Mutating a minibinder against RNA polymerase factor sigma-70

The starting design is a 72-residue minibinder that lays the first two of its three helices against RNA polymerase factor sigma-70 from Eubacteriales.

Target sequence, possibly one domain of the protein: MEDEKLVRRLQKGSRTALEQAINRYTAYVSTIVWRTLGAAATREDTEEVVSDVFLSLWSHAHELDPKQGLRPWLGAVARNRATDCLRKTKPTVPLPEDDGPSQAEGPEETAAAKDQAERLWQAVDGLGEPDRTLFLRHYYYGEKLSEAVRGLGLSTGAARIRLSRGRKKLREILTKGGEGL

Starting binder: GEEEKRRLMERALILGPILVAVFRSEEDPVSPEDLAIGKSLMEELVPLFSYAVSPDDEAAIEAFARYERAFQ

Predicted complex (target, then binder):
């Protein structure tokens, strides 16, 4: 159901729905395209295939099943289009002028995004124990509070208070633009 | 490398639900300004997750999509 309304809006020709789909799924589609094309492709090749996928989405929106969402369809089209692109360009592993995956769309081009994710991670890590473990068990692993407190020396009441205080602490850190002291 | 991608994927999958808990909890409603910050932070995880996740890992992709939707 996550994309159900988005698909229905696309089927009605909503341009803002297309923009939302692009914003939500460009990274997913780019990942599939880049991994499929590999070292044979330039950044421009990747961008062209990605654009082609979303143009196809726009043109074929009526074929979508709103209950299945966008991701399976986008994944399949991305793989097919990248494979067609690869066959058309059949050439050679790139030389050290380095239009390969390690340069164009790899972690190096996302260095700022990696730095931001590290700051987010440090904020969570900085909650300290037992709060860090409690957060991971409850929010990431989906455990009920009664299970999440095992071995931490906390009642469920105490855990609820710590979760509330931790959420507020994280909000304060994250809205101040980083992990400030 | 493949270890770095796995690490990045796991961090995105951990950070996603925590951002939801911080910014979209009914117990702790936040201002529209703070919610916009939370949406921006969640959006910054998207390229890292997409870079790191295997396209065949349906469980990871579905979990992360659920976190994205919580900010709609």
């Amino acid at each position: 159901m996550e994309d159900e309304k988005l698909v229905r809006r696309l089927q009605k020709g909503s341009r803002t729905a297309l923009e939302q789909a692009i914003n939500r799924y460009t990274a997913y589609v780019s990942t599939i395209v880049w991994r499929t094309l590999g070292a044979a492709a330039t950044r421009e090749d990747t961008e062209e295939v990605v654009s082609d996928v979303f143009l196809s989405l726009w043109s074929h929106a009526h074929e979508l099943d709103p209950k299945q969402g966008l991701r399976p369809w986008l994944g399949a089209v991305a793989r097919n289009r990248a494979t067609d692109c690869l066959r058309k360009t059949k050439p050679t592993v790139p030389l050290p002028e380095d239009d390969g995956p390690s340069q164009a769309e790899g972690p190096e081009e996302t260095a700022a995004a990696k730095d931001q994710a590290e700051r987010l991670w440090q904020a969570v890590d900085g909650l300290g124990e037992p709060d860090r473990t409690l957060f991971l068990r409850h929010y990431y692993y989906g455990e009920k509070l009664s299970e999440a407190v095992r071995g931490l020396g906390l009642s469920t009441g105490a855990a609820r208070i710590r979760l509330s205080r931790g959420r507020k602490k994280l909000r304060e850190i994250l809205t101040k633009g980083g992990e400030g002291l | 490398g493949e270890e770095e991608k796995r690490r990045l994927m796991e961090r995105a999958l951990i950070l996603g639900p925590i951002l939801v808990a911080v910014f979209r909890s009914e117990e702790d409603p936040v201002s529209p300004e703070d919610l916009a910050i939370g949406k921006s932070l969640m959006e910054e995880l998207v390229p890292l997750f997409s870079y790191a996740v295997s396209p065949d890992d349906e469980a990871a992709i579905e979990a992360f999509a659920r976190y994205e939707r919580a900010f709609q």

In the binder's first helix, Ile14, Leu15, Ile18 and Val22 cover a largely nonpolar target surface that includes Leu120, Trp121, Val124, Tyr140 and Leu170. Binder Arg11 pairs with target Glu118, and the binder's loop residues Glu27 and Asp28 pair with target Arg167. The second helix runs from target Thr175 toward Lys114.

All structures and outcomes here come from computation, not laboratory measurement. Each trial modifies the working design, the best so far, and is compared with it.

1. What does aspartate in place of the binder's Ser54 do? Predicted binding is essentially unchanged, and serine stays. Neither side chain at this loop position holds a steady target contact, so the added charge probably has nothing to act on.

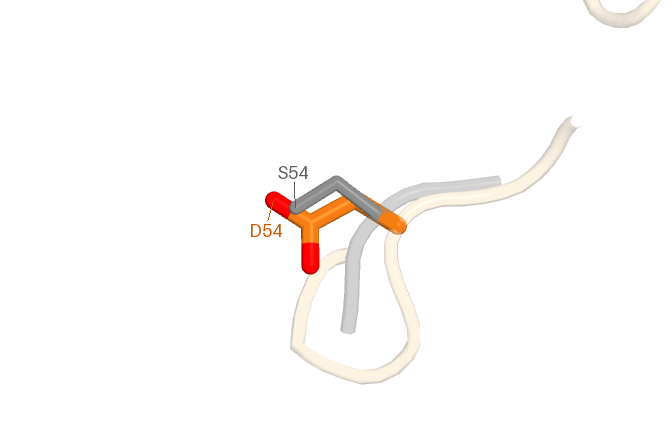
Aspartate (orange) in place of Ser54 (gray), with no target residue, blue in other close-ups, near enough to draw. Each close-up shows one of several predicted models, with close polar atoms joined by dashes; the discussion ignores those that don't recur across predictions.

2. How does serine in place of Glu44, in the binder's second helix, fare? Predicted binding is improved, and Ser44 enters the working design. Glutamate's hydrogen bond to target Gln116 gives way to simple packing. The binder shifts, setting its Leu8, Leu45 and Tyr51 against target Lys114, Leu120 and Thr110, respectively, so the shorter side chain may allow a better seating.

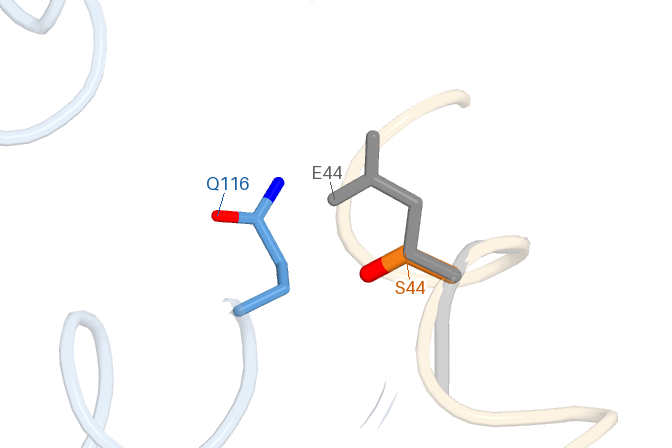
Serine in place of Glu44, beside target Gln116.

3. What follows from histidine in place of Ala21, in the binder's first helix? The variant is expected to be a weaker binder and is set aside. Both residues rest against target Tyr139, but the binder moves, suggesting that the larger, more polar ring fits less comfortably than a methyl group.

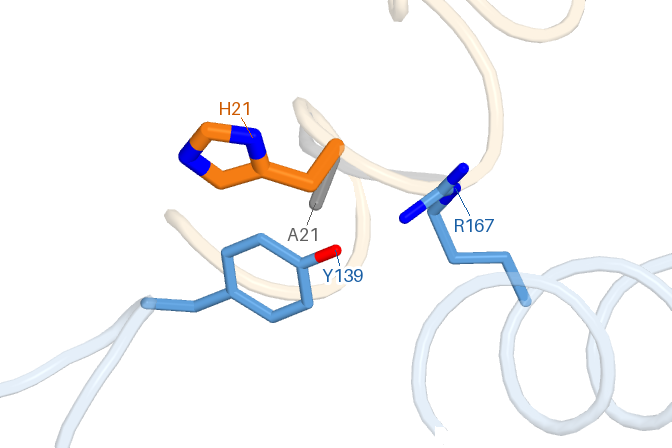
Histidine in place of Ala21, with target Tyr139 and Arg167.

4. What about alanine in place of Arg11, in the same helix? This is predicted to destabilize the complex, so arginine stays. Arginine forms a salt bridge with target Glu118 and lies against Trp121, whereas alanine only grazes target Ala117 and Trp121. Losing both charge and reach is the likely cost.

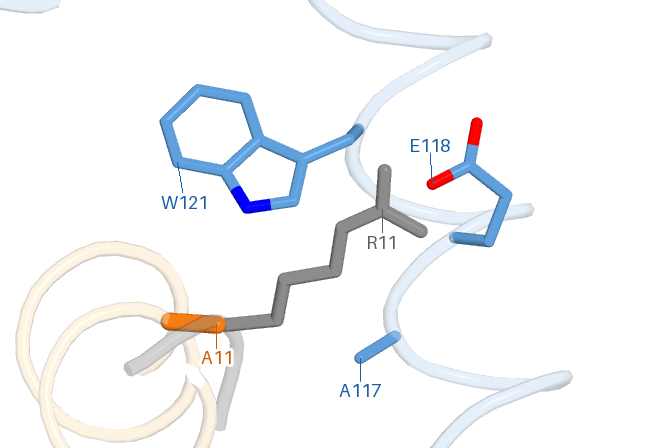
Alanine in place of Arg11, with target Ala117, Glu118 and Trp121.

5. Suppose the binder's first helix takes tyrosine in place of Arg6, histidine in place of Leu13, valine in place of Leu19 and glutamate in place of Val22? The variant is far less likely to bind, by the model, and is dropped. It cannot be placed reliably, so its contacts are unknown. Beforehand, Arg6 has no steady partner, Leu13 brushes target Tyr140, Leu19 meets target Leu120, and Val22 meets target Leu170 and Arg171. A charge beside Leu170 could be costly, but no mutation is tested alone.

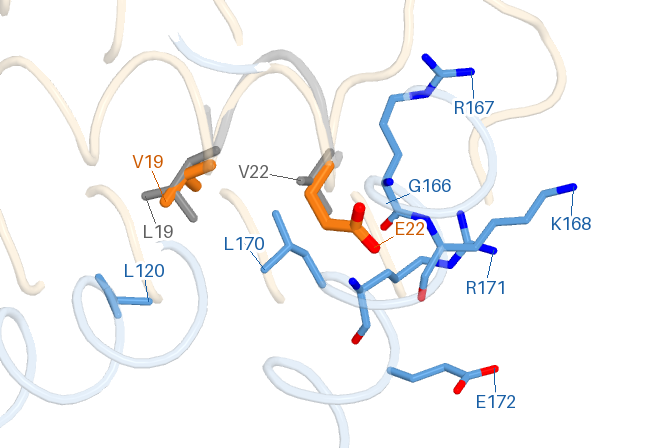
Glutamate in place of Val22 and valine in place of Leu19, overlaid on the earlier pose near target Leu120, Leu170 and Arg171.

6. Does leucine in place of the binder's Pro55 matter? Predicted binding stays about the same, and proline remains. Neither residue in this loop steadily engages the target, and the contacts gained and lost elsewhere bring no clear net change.

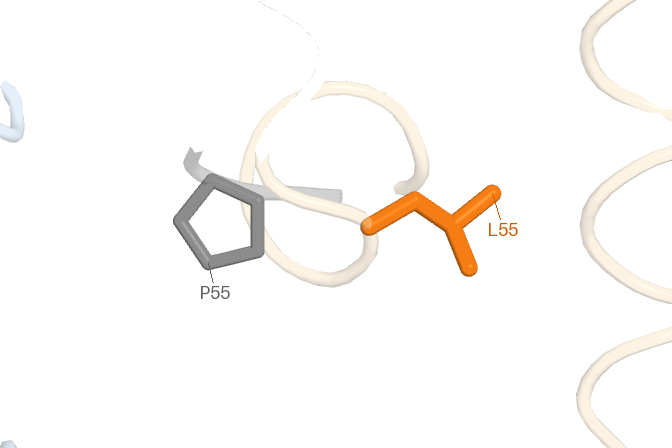
Leucine in place of Pro55, with no target residue close enough to show.

7. How does the binder respond to tryptophan in place of Ile18, valine in place of Leu41, phenylalanine in place of Leu45 and glutamate in place of Leu48? Predicted binding is greatly reduced, and none is kept. The original side chains, spread over two helices, cover target Lys114, Ala117, Leu120, Val124 and Leu174. Reshaping so much nonpolar surface plausibly spoils the fit, though no dependable model of the complex emerges to show how.

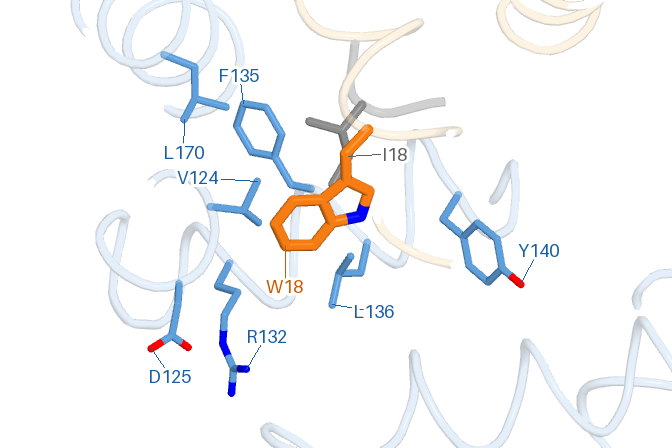
Tryptophan in place of Ile18, overlaid on the earlier pose near target Val124, Phe135 and Leu136.

8. What comes of giving the binder phenylalanine in place of both Ile14 and Leu15, lysine in place of Ala21 and alanine in place of Ser44? A much weaker binder is expected, so the working design stands. The mutated positions keep their partners, and Phe14 adds target Leu136. However, binder Pro17, Ile18 and Leu41 lose target Tyr140, Val124 and Leu120, respectively. The added bulk may prop neighboring residues off the surface.

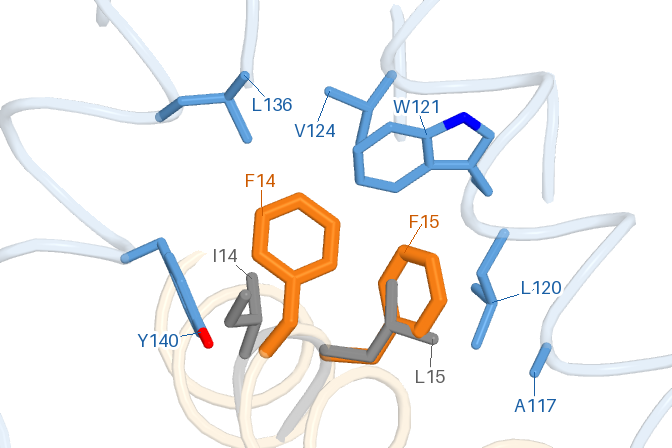
Phenylalanines in place of Ile14 and Leu15, with target Leu120, Trp121, Leu136 and Tyr140.

9. What if the binder carries proline in place of Glu26, arginine in place of Ser40, glycine in place of Asp56 and arginine in place of Glu68? The set is predicted to stabilize the complex and is carried forward. None of the old residues has a steady target contact. Now Arg68, in the third helix, forms a salt bridge with target Asp99, and Arg40, in the second, lightly touches target Glu179, while both loop positions remain free. Better charge matching is plausible, although no single mutation can be credited.

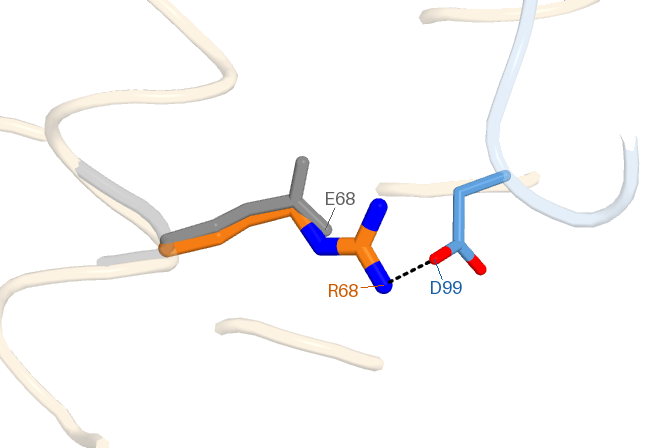
Arginine in place of Glu68, with target Asp99.

10. What is the effect of valine in place of Leu45, in the binder's second helix? Predicted binding is reduced, and leucine is retained. Leucine nestles against target Ala117 and Leu120, while valine scarcely reaches Leu120. It appears too short for this nonpolar patch.

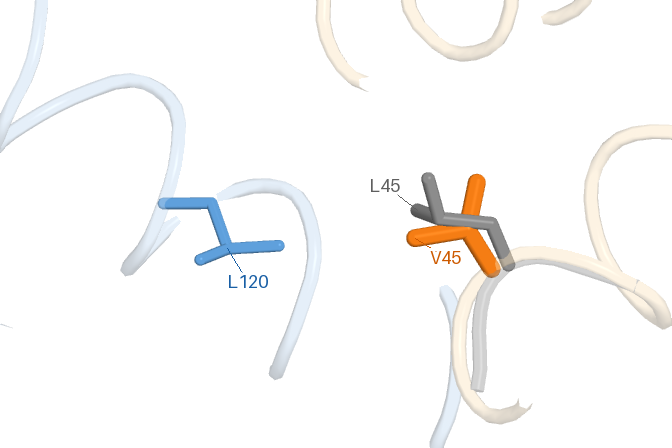
Valine in place of Leu45, beside target Leu120.

11. And alanine in place of Ser50, further along that helix? The variant is about as likely to bind, by the model, so serine stays. Faint contact with target Gln103 and Ala104 is exchanged for packing against target Pro101, apparently an even trade.

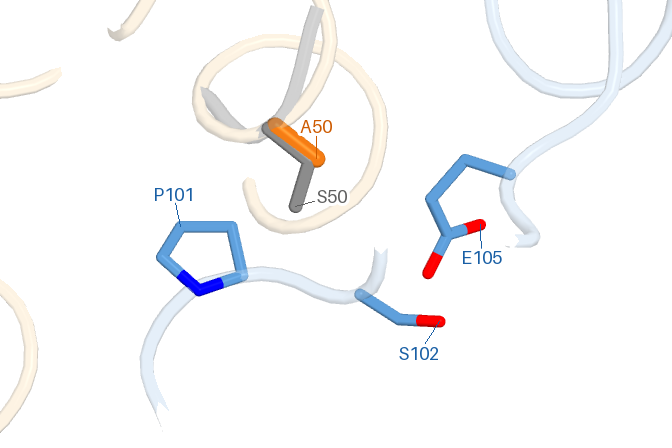
Alanine in place of Ser50, with target Pro101, Ser102 and Glu105.

12. How does alanine in place of Pro17, in the binder's first helix, turn out? It is expected to give a stronger binder and joins the working design. Proline touches target Tyr139 and Tyr140, and alanine keeps only Tyr140, but the binder shifts and its Phe49 gains target Leu95. That contact may help, as may the helical backbone hydrogen bond that proline cannot donate.

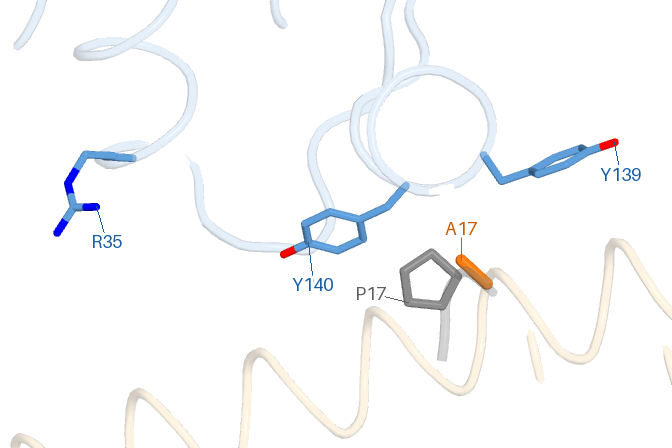
Alanine in place of Pro17, with target Arg35, Tyr139 and Tyr140.

13. What happens to the binder with serine in place of Ala21, threonine in place of Glu43, leucine in place of Phe49 and glutamate in place of Tyr51? It is less likely to bind, by the model, and the set is discarded. Ser21 still meets target Tyr139 and position 43 stays free, but Leu49 loses target Leu95. Glu51 keeps target Thr110 and pairs with target Lys114, while binder Glu4 loses its bridge to that lysine. The lost packing may therefore go unrepaid, despite new contacts from binder Arg6.

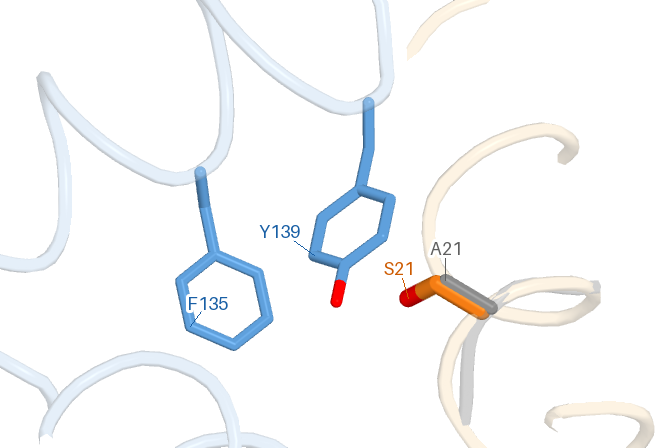
Serine in place of Ala21, with target Phe135 and Tyr139.

14. Where do valine in place of Ala17, phenylalanine in place of Leu41, tyrosine in place of Ser44 and isoleucine in place of Leu45 leave the binder? Together they are predicted to destabilize the complex and are not adopted. Val17 adds target Tyr139, Phe41 adds target Gln116, and Tyr44 presses more fully on target Ala113 and Gln116. Yet Ile45 loses target Ala117 and Leu120, and binder Glu4, Leu15 and Pro47 also give up contacts. The larger side chains may lever the second helix out of position.

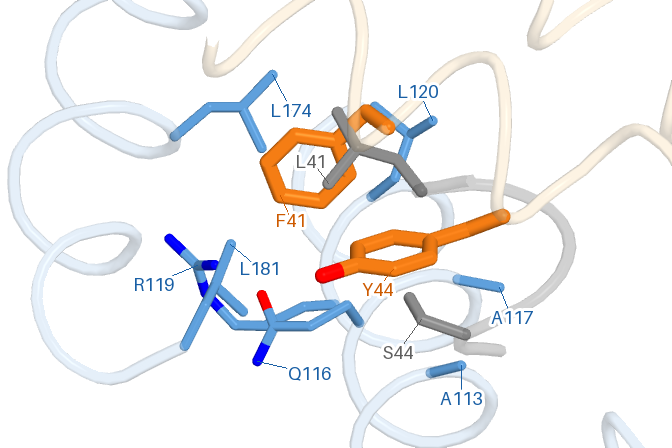
Phenylalanine in place of Leu41 and tyrosine in place of Ser44, with target Ala113, Gln116, Leu120 and Leu174.

15. What results from serine in place of the binder's Glu10, isoleucine in place of Leu13, arginine in place of Glu43 and glutamate in place of Tyr51? Predicted binding is sharply reduced, and the working design is kept. Ser10 loses a light touch on target Tyr140, Ile13 still rests on that ring, and position 43 remains free. Glu51 leaves target Thr110 and only skims Lys114, while binder Glu4 and Leu45 lose target Lys114 and Ala117, respectively. Both variants with Glu51 lose the Glu4 bridge, hinting at competing acids, though neither isolates the mutation.

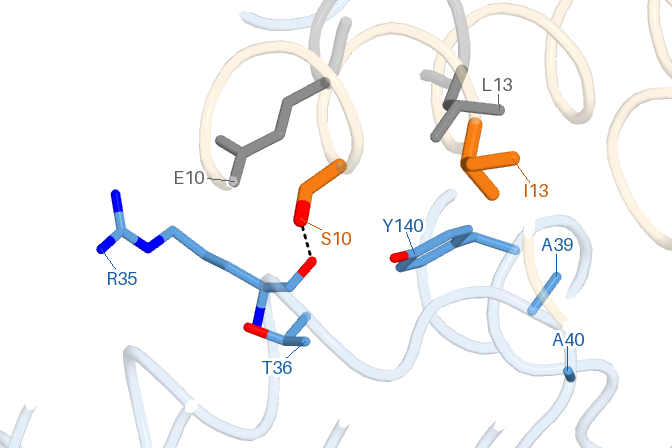
Isoleucine in place of Leu13 and serine in place of Glu10, with target Arg35, Thr36 and Tyr140.

The best design overall comes from trial 12 and is expected to be a far stronger binder than the start. It carries Ala17, Pro26, Arg40, Ser44, Gly56 and Arg68, and its interface is modelled with confidence.

Final binder: GEEEKRRLMERALILGAILVAVFRSPEDPVSPEDLAIGKRLMESLVPLFSYAVSPGDEAAIEAFARYRRAFQ

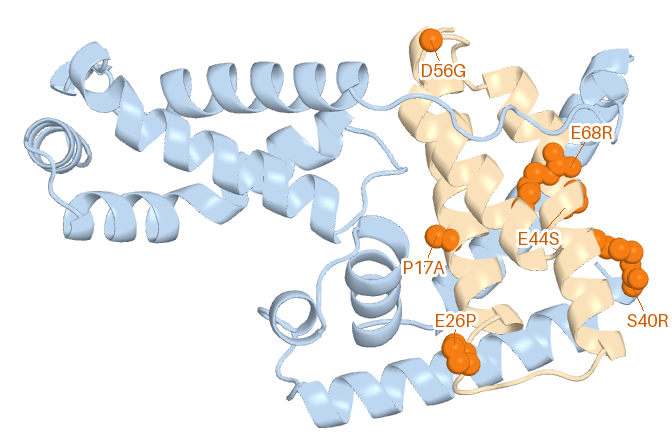
The final complex, with the target pale blue, the binder pale orange and side chains that differ from the start as orange spheres.

Against this target, the predictions favor an aliphatic core: binder Ile14, Leu15, Ile18, Val22, Leu41 and Leu45 over target Ala117, Leu120, Trp121, Val124, Leu170 and Leu174. Only Leu45 among these is tested alone, and there leucine is preferred to valine. Small residues are favored alongside, with alanine at 17 and 21 by the target's tyrosines and serine at 44 by target Gln116.

Around that core, the predictions favor binder Arg11 against target Glu118 and Trp121. The best model also pairs binder Glu4, Glu27, Asp28, Asp34 and Arg68 with opposite charges, and rests aromatic Phe49 and Tyr51 on target Leu95 and Thr110. The predictions argue against proline at 17, histidine at 21 and trimming Arg11 or Leu45. Less certainly, since the evidence comes from combined mutations, they also disfavor bulky aromatics in the core and glutamate at 22, 48 or 51.